Target, a DUF7033 domain-containing protein from Thermotogae: MKNETINIHPLDVKNYIEKHLNNIFEENIKIDVDEKRNTYIINKIKEVEIYDFWNKEDEELLKDFENYSFKGDCIGTIFFFLSGFWEYTHTYLKDNFGRFPAIESFQYKKNVLEEPVADILIDKLSKELNLTYKNFYTRKNVFITHDVDILQGFKGFRFMRSLVGDVLKRKKYL

Starting design, a minibinder of 79 residues: GREVLRIDRKYIEIIIDEDEDGYRVRIRAKNPKIMLFSFSIELIVRLIFQKYGLPDDEILELIEKRGNYIEFYVRKRRR

The two are predicted to dock like this:
């Protein structure tokens, strides 16, 4: 039972994921949104149909997530997990100590709790588009120093929540 | 310390050792080309600890993160 409506635009999703991928890969990554076809177009090569997870009911999300993606929309799926969308839209499920219960997590329900779904999708995309990881592939700490989300353990979670919050603020003024 | 949990999955291995002061958590992508950029340490660790019956309200400290590997320590709270 959701207690709020979130209005995420595909442009917000593509802008975030485009920036994220450009931090990861040597190549310049461009994601375009074709509004008429309702697709993301990655590097003018790969086209995926936009899955508007923000418009779906919980049961629909659980049904439509298979084989590490929402109906093949790798861009939307990566954003779904990076943003903490499920946790953000289910804050009423927190226990008496303010903790989100594992059994209520999307990852638990889909048996992917111990799987790095977003990173698996990013790796698959790199193979499909013949992308090269930045130098950290051969250097163990170069890219990590730019990943602010994990430096303090707590910052990563707050960062993802702040991203979703910024999208909601923009909804308020539309 | 002693190994209290080993999670072996298609894409990832997670090993948790317990000592007197806490838990050492080691996370490794099995394919060295899979980089763990998006694996949220705090959220996933707390959910995994809950799933496997480990204390999930403890203090999390990052020790190392490089490419396909993450290591951190979960310090037991003083009582």
């Amino acid at each position: 039972m959701k207690n709020e409506t979130i209005n995420i635009h595909p442009l917000d999703v593509k802008n975030y994921i485009e920036k994220h991928l450009n931090n990861i890969f040597e190549e310049n990554i461009k994601i375009d949104v074709d509004e008429k076809r309702n697709t993301y177009i990655i590097n003018k090569i790969k086209e995926v149909e936009i899955y508007d997870f923000w418009n779906k009911e919980d049961e629909e999300l659980l049904k439509d997530f298979e084989n590490y993606s929402f109906k093949g929309d790798c861009i939307g799926t990566i954003f779904f997990f990076l943003s903490g969308f499920w946790e953000y839209t289910h804050t009423y499920l927190k226990d008496n100590f303010g903790r989100f219960p594992a059994i209520e997590s999307f990852q638990y329900k889909k048996n992917v709790l111990e799987e790095p779904v977003a990173d698996i999708l990013i790796d698959k995309l790199s193979k499909e588009l013949n992308l090269t990881y930045k130098n950290f592939y051969t250097r163990k700490n170069v890219f990590i120093t730019h990943d602010v989300d994990i430096l303090q353990g707590f910052k990563g979670f707050r960062f993802m929540r702040s991203l979703v919050g910024d999208v909601l603020k923009r909804k308020k003024y539309l | 310390g002693r190994e209290v949990l080993r999670i072996d999955r298609k894409y990832i291995e997670i090993i948790i050792d317990e000592d007197e002061d806490g838990y050492r958590v080691r996370i490794r992508a099995k394919n060295p080309k899979i980089m763990l950029f998006s694996f949220s340490i705090e959220l996933i660790v707390r959910l995994i600890f809950q799933k496997y019956g480990l204390p999930d309200d403890e203090i999390l400290e990052l020790i190392e993160k490089r490419g396909n590997y993450i290591e951190f320590y979960v310090r037991k709270r003083r009582r």

The site mixes acidic target residues (E87, E114, D119, D123) with nonpolar and aromatic ones (A102, L113, P116, Y133, F136). The binder's first helix lies across target A102, L113 and E114, while the loop leading into it reaches target D119, Y133 and F136. Binder R9, K51 and Y52 converge on target E114.

All structures and effects described here are computed, and none has been confirmed by experiment. Each round edits the parent, meaning the best design so far.

## Round 1: positions 14 and 41

What happens with I to E at position 14, in the second strand, and I to V at position 41, in the first helix?

Result: The pair is predicted to be deleterious and is dropped. Binder I14 grazes target E114, whereas E14 has no stable contact, nor does either residue at position 41. The binder shifts, bringing its I12 against target E114. An added negative charge near that glutamate may be unfavorable, but the edits cannot be separated.

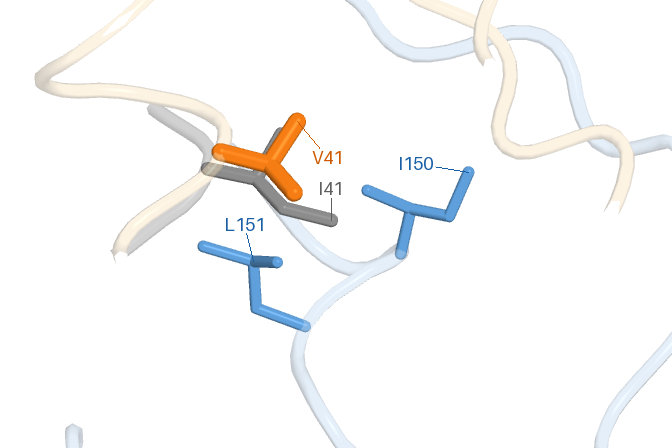
I to V at position 41 near target I150 and L151, with the old side chain gray, the new one orange and target residues blue. These views use one predicted model apiece and draw its polar contacts as dashes; some don't hold up in repeat predictions, and the text doesn't count them.

## Round 2: position 35

How does M to Q at position 35, in the loop before the first helix, fare?

Result: It is predicted to be neutral, so the parent stays. Glutamine, similar in length to methionine, also rests against target Y133. As the pose adjusts, binder N31 gains a hydrogen bond to target D123, perhaps offsetting contacts that binder F37, S38 and F39 lose.

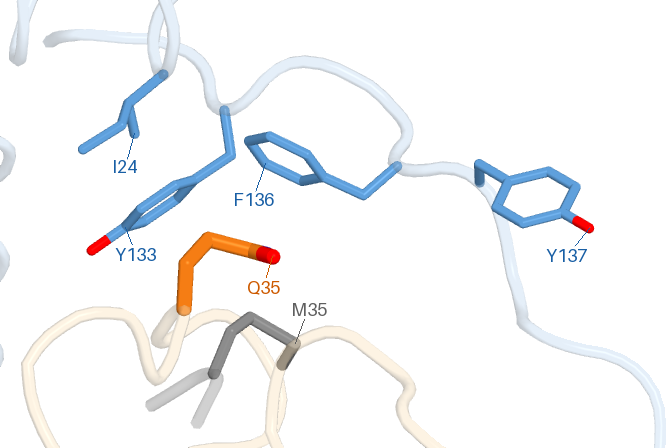
M to Q at position 35, with target I24, Y133, F136 and Y137.

## Round 3: position 12

What does I to A at position 12, in the second strand, do?

Result: The edit is expected to enhance affinity and is kept. Alanine still meets target P116, and the binder shifts so that its R9 lies against target E115 while the backbones of its K10 and Y11 hydrogen-bond to that glutamate. The smaller side chain probably lets this loop settle closer.

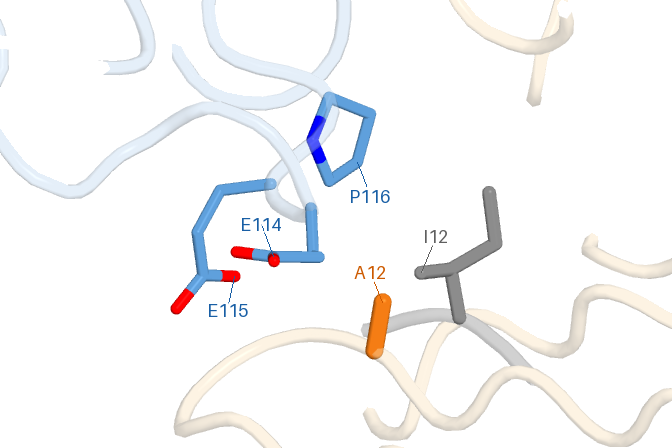
I to A at position 12, with target E114, E115 and P116.

## Round 4: position 51

What follows from K to Y at position 51, in the first helix?

Result: Affinity is expected to fall, and lysine stays. Tyrosine keeps the packing with target Y108 and L113 and adds A102 and I103, but gives up the salt bridge to E114. Binder R9, L47 and I48 also lose packing as the pose moves. The ring apparently cannot repay the lost charge and disturbed neighbors.

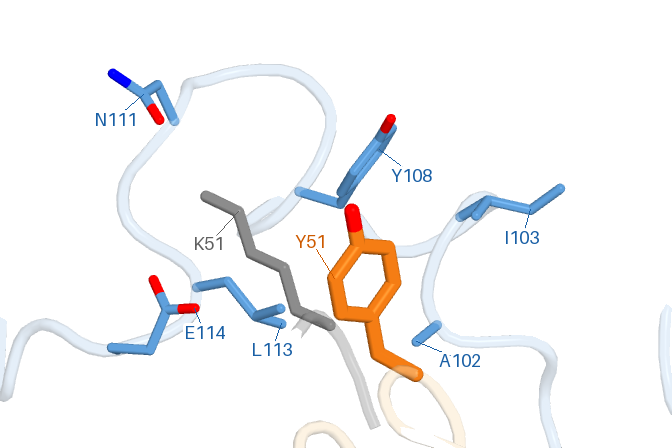
K to Y at position 51, with target A102, I103, Y108, L113 and E114.

## Round 5: positions 52 and 56

What is the effect of Y to L at position 52, in the first helix, with D to I at position 56, in the following loop?

Result: The pair is predicted to be strongly deleterious and is discarded. In the parent, Y52 hydrogen-bonds to target E114 and D56 forms a salt bridge with target R99. Aliphatic side chains can do neither, a plausible cause, though the variant cannot be placed reliably on the target.

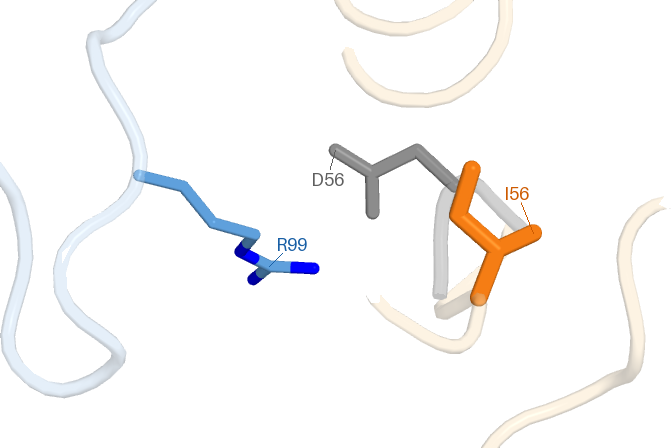
D to I at position 56, with target R99.

## Round 6: positions 35 and 44

How does the loop edit M to Q at position 35 fare alongside I to M at position 44, in the first helix?

Result: Together they are predicted to be beneficial, and both carry forward. Binder Q35 stays against target Y133 and hydrogen-bonds to the backbone of target K134. Binder M44 packs against target E114, where I44 only skimmed target Q107 and L113. The shifted pose also sets binder L62 against target T138 and pairs the backbones of binder I63 and target K140. Q35 alone was neutral in an earlier parent, which points to M44 or the combination.

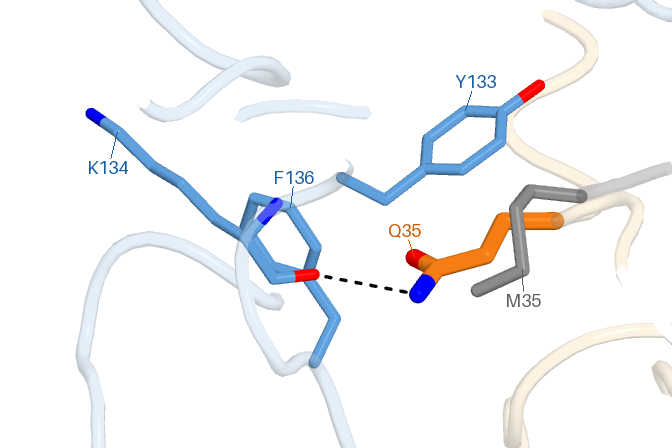
M to Q at position 35, with target Y133, K134 and F136.

## Round 7: positions 44 and 52

What comes of M to L at position 44 and Y to A at position 52, both in the first helix?

Result: These edits are expected to reduce affinity, leaving the parent in place. Binder L44 keeps contact with target E114 and adds L113, but binder A52 cannot make tyrosine's hydrogen bond to E114. That loss may matter, as may a shift that puts binder R46 near the like-charged target R99.

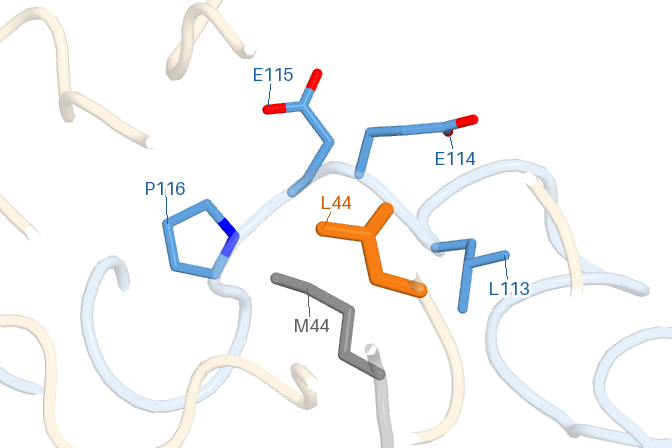
M to L at position 44, with target L113, E114, E115 and P116.

## Round 8: position 33

What does K to S at position 33, in the loop before the first helix, do?

Result: Serine is predicted to be beneficial and joins the parent. The lysine hardly reaches target Y133, whereas serine hydrogen-bonds to target D123 and K127. A short hydroxyl side chain can both donate and accept, which likely suits this acid and base pair. Binder L62 also gains packing with target I150.

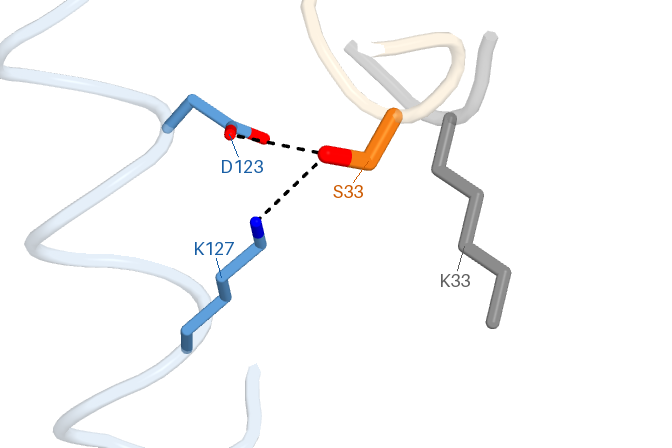
K to S at position 33, with target D123 and K127.

## Round 9: positions 12 and 66

What happens with A to E at position 12, in the second strand, and R to L at position 66, in the fourth?

Result: A large drop in affinity is expected, and neither edit is kept. In the parent, A12 lightly touches target E114, E115 and P116, and R66 lies against target Y137. The variant has no dependable pose. Glutamate could crowd and repel the acidic target loop, but losing the arginine may also contribute.

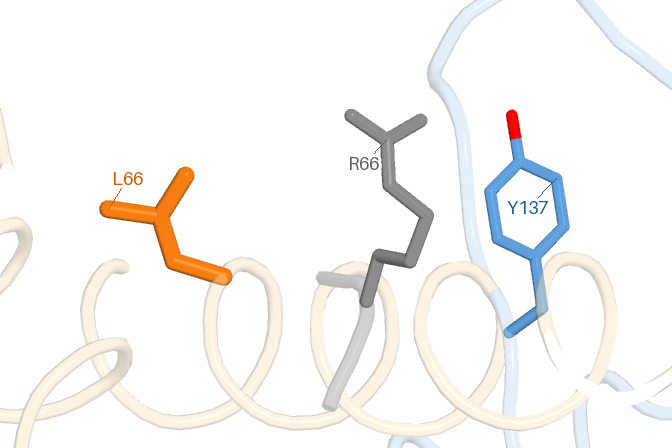
R to L at position 66, with target Y137 and the variant laid onto the parent's pose.

## Round 10: positions 9 and 42

How does the design respond to R to N at position 9, in the loop after the first strand, and E to F at position 42, in the first helix?

Result: The combination is predicted to be deleterious and is set aside. Binder N9 trades arginine's salt bridge with target E114 for a hydrogen bond to its backbone, and binder K10 and Y11 lose their bonds to target E115. Binder F42 packs against target V167, where E42 only brushed target F154, seemingly too little to compensate.

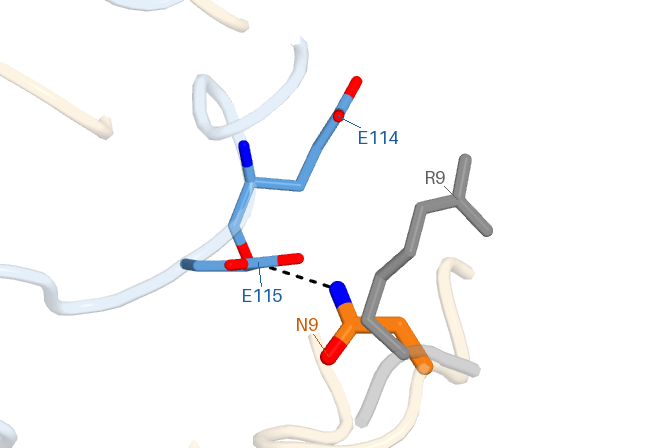
R to N at position 9, with target E114 and E115.

## Round 11: positions 36 and 47

What follows from L to Y at position 36, in the loop before the first helix, and L to D at position 47, within that helix?

Result: They are expected to reduce affinity sharply, so both leucines stay. The binder adopts a different pose. Position 36 exchanges packing with target P116 and D119 for a backbone hydrogen bond to D119. Binder L47 covers target A102, S105, Q107 and L113, while aspartate retains only L113. Burying a charge there is probably costly, though neither edit is tested alone.

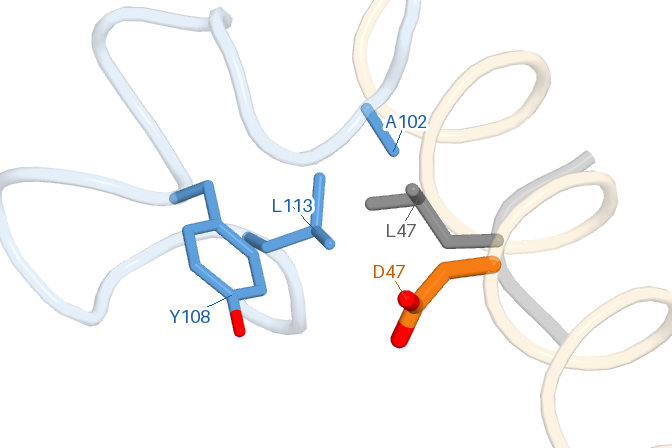
L to D at position 47, with target A102, Y108 and L113 and the parent laid onto the new pose.

## Round 12: positions 43 and 65

What is the effect of L to Q at position 43, in the first helix, with K to S at position 65, in the fourth strand?

Result: Enhanced affinity is expected, and both edits enter the parent. Binder L43 makes only glancing contact with target E87 and Q107, while glutamine's amide hydrogen-bonds to E87. Position 65 keeps its backbone pairing with target T138. The new bond is a plausible explanation, but the credit belongs to the pair.

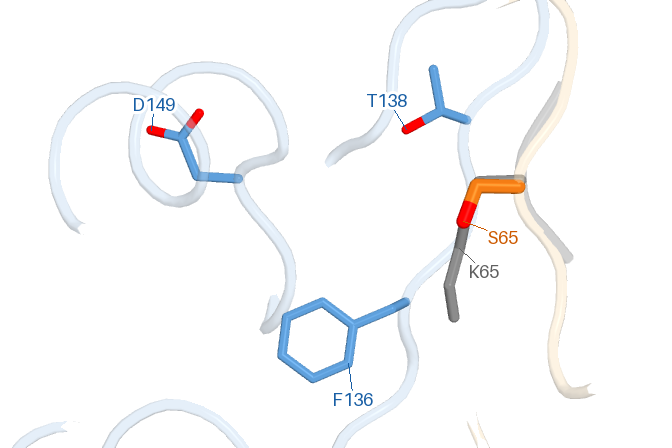
K to S at position 65, with target F136, T138 and D149.

## Round 13: position 11

What does Y to F at position 11, in the loop after the first strand, do?

Result: The prediction is neutral, and tyrosine stays. Phenylalanine preserves the packing with target Y68, E115 and I120 and the backbone hydrogen bond to E115, suggesting that the hydroxyl adds little.

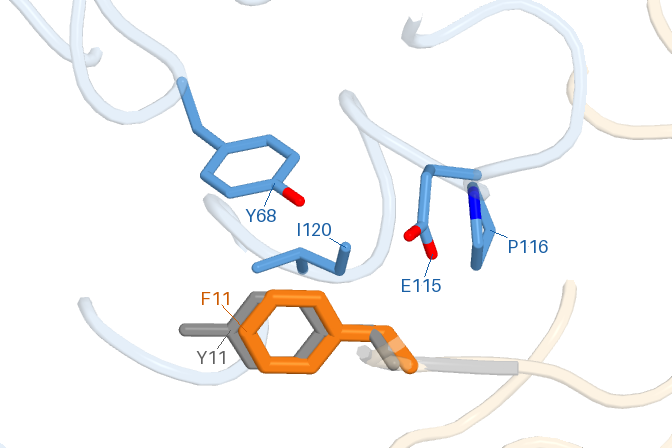
Y to F at position 11, with target Y68, E115, P116 and I120.

## Round 14: position 39

How does F to Y at position 39, in the first helix, fare?

Result: Affinity is expected to stay about level, so the parent is unchanged. Both rings sit against target H20 and L82. Tyrosine adds a hydrogen bond to H20, which may only repay the cost of taking its hydroxyl out of water.

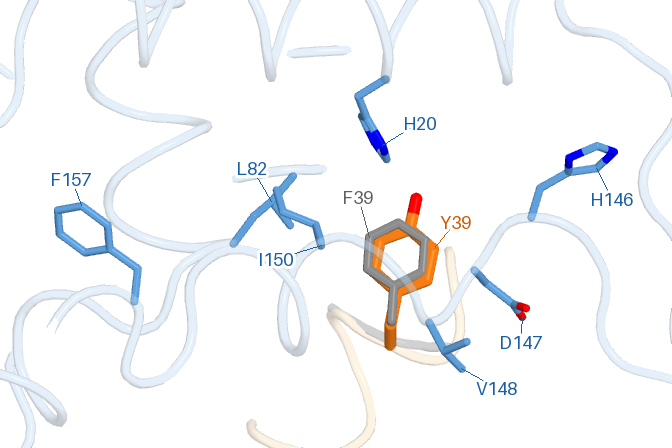
F to Y at position 39, with target residues including H20, L82 and F157.

## Round 15: position 65

What comes of S to V at position 65, in the fourth strand?

Result: Valine is predicted to be neutral and is not adopted. The backbone hydrogen bond to target T138 disappears, leaving a faint touch on target Y137. The contacts do not explain why this loss is tolerated.

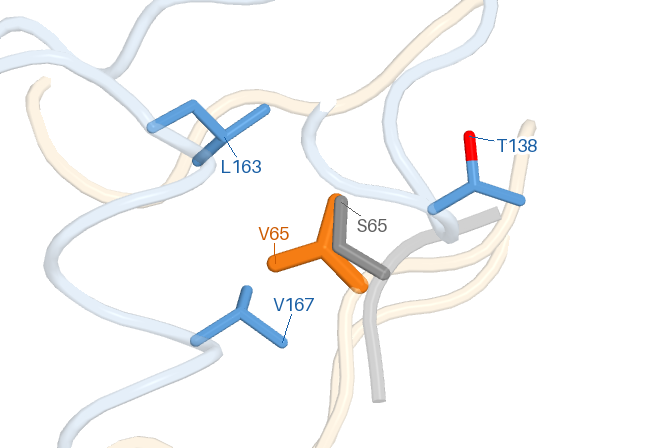
S to V at position 65, with target T138, L163 and V167.

## Round 16: position 63

What happens with I to K at position 63, also in the fourth strand?

Result: Little change in affinity is expected, and isoleucine remains. Backbone pairing with target K140 gives way to a hydrogen bond with target N141, possibly an even exchange.

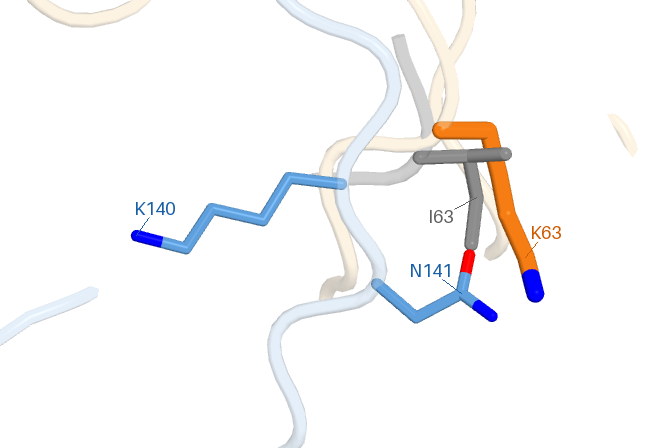
I to K at position 63, with target K140 and N141.

## Round 17: positions 9 and 52

What follows from the loop edit R to Y at position 9 and the helix edit Y to H at position 52?

Result: The pair is predicted to be strongly deleterious and is dropped. Binder Y9 loses arginine's salt bridge and packing, and binder H52 only grazes target E114 where tyrosine made a hydrogen bond. Binder K10 and Y11 also release target E115. Weakening two partners of E114 at once may explain the size of the effect.

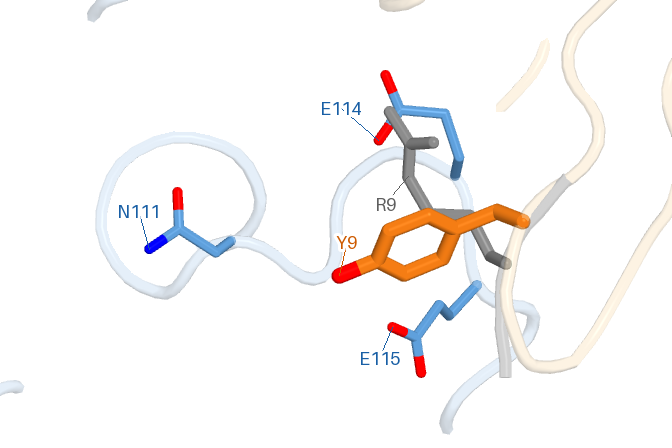
R to Y at position 9, with target N111, E114 and E115.

## The best design and what the target favors

The best design comes from round 12 and carries A12, S33, Q35, Q43, M44 and S65. It is predicted to be far better than the start, and its interface is modelled with confidence.

Final sequence: GREVLRIDRKYAEIIIDEDEDGYRVRIRAKNPSIQLFSFSIEQMVRLIFQKYGLPDDEILELIESRGNYIEFYVRKRRR

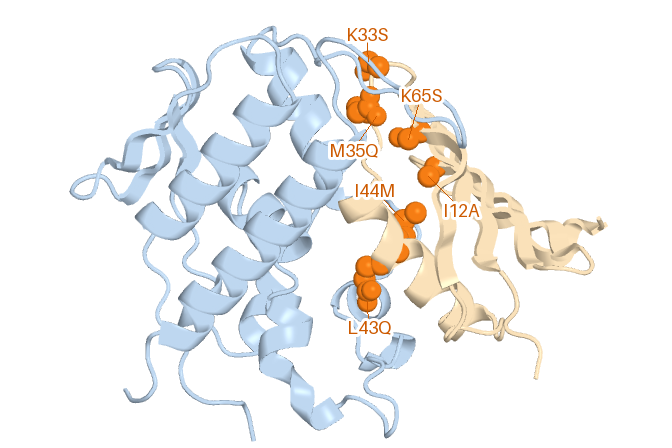
The whole final complex, with the target pale blue, the binder pale orange and side chains that differ from the start as orange spheres.

The predictions favor surrounding target E114 with positive side chains at binder positions 9 and 51 and a long hydrogen-bond donor, tyrosine, at 52. Nearby, they favor a small residue at 12, which appears to let the binder's backbone reach target E115, and an aromatic ring at 11. Binder M44, L47 and I48 supply nonpolar packing along the helix, and binder D56 pairs with target R99.

Uncharged polar side chains are favored opposite other target acids: binder S33 at D123 and, on the evidence of a paired edit, binder Q43 at E87. Binder L36 and F37 add hydrophobic packing, and position 39 accepts phenylalanine or tyrosine. The fourth strand runs along target Y137 to K140 and tolerates the single edits tried at 63 and 65.

The predictions argue against stripping target E114 of its partners, since every variant that does so fares worse, even with added packing. They also caution against acidic residues at binder positions 12, 14 and 47 and against replacing binder L36, D56 or R66, although each of those edits is tested only alongside another.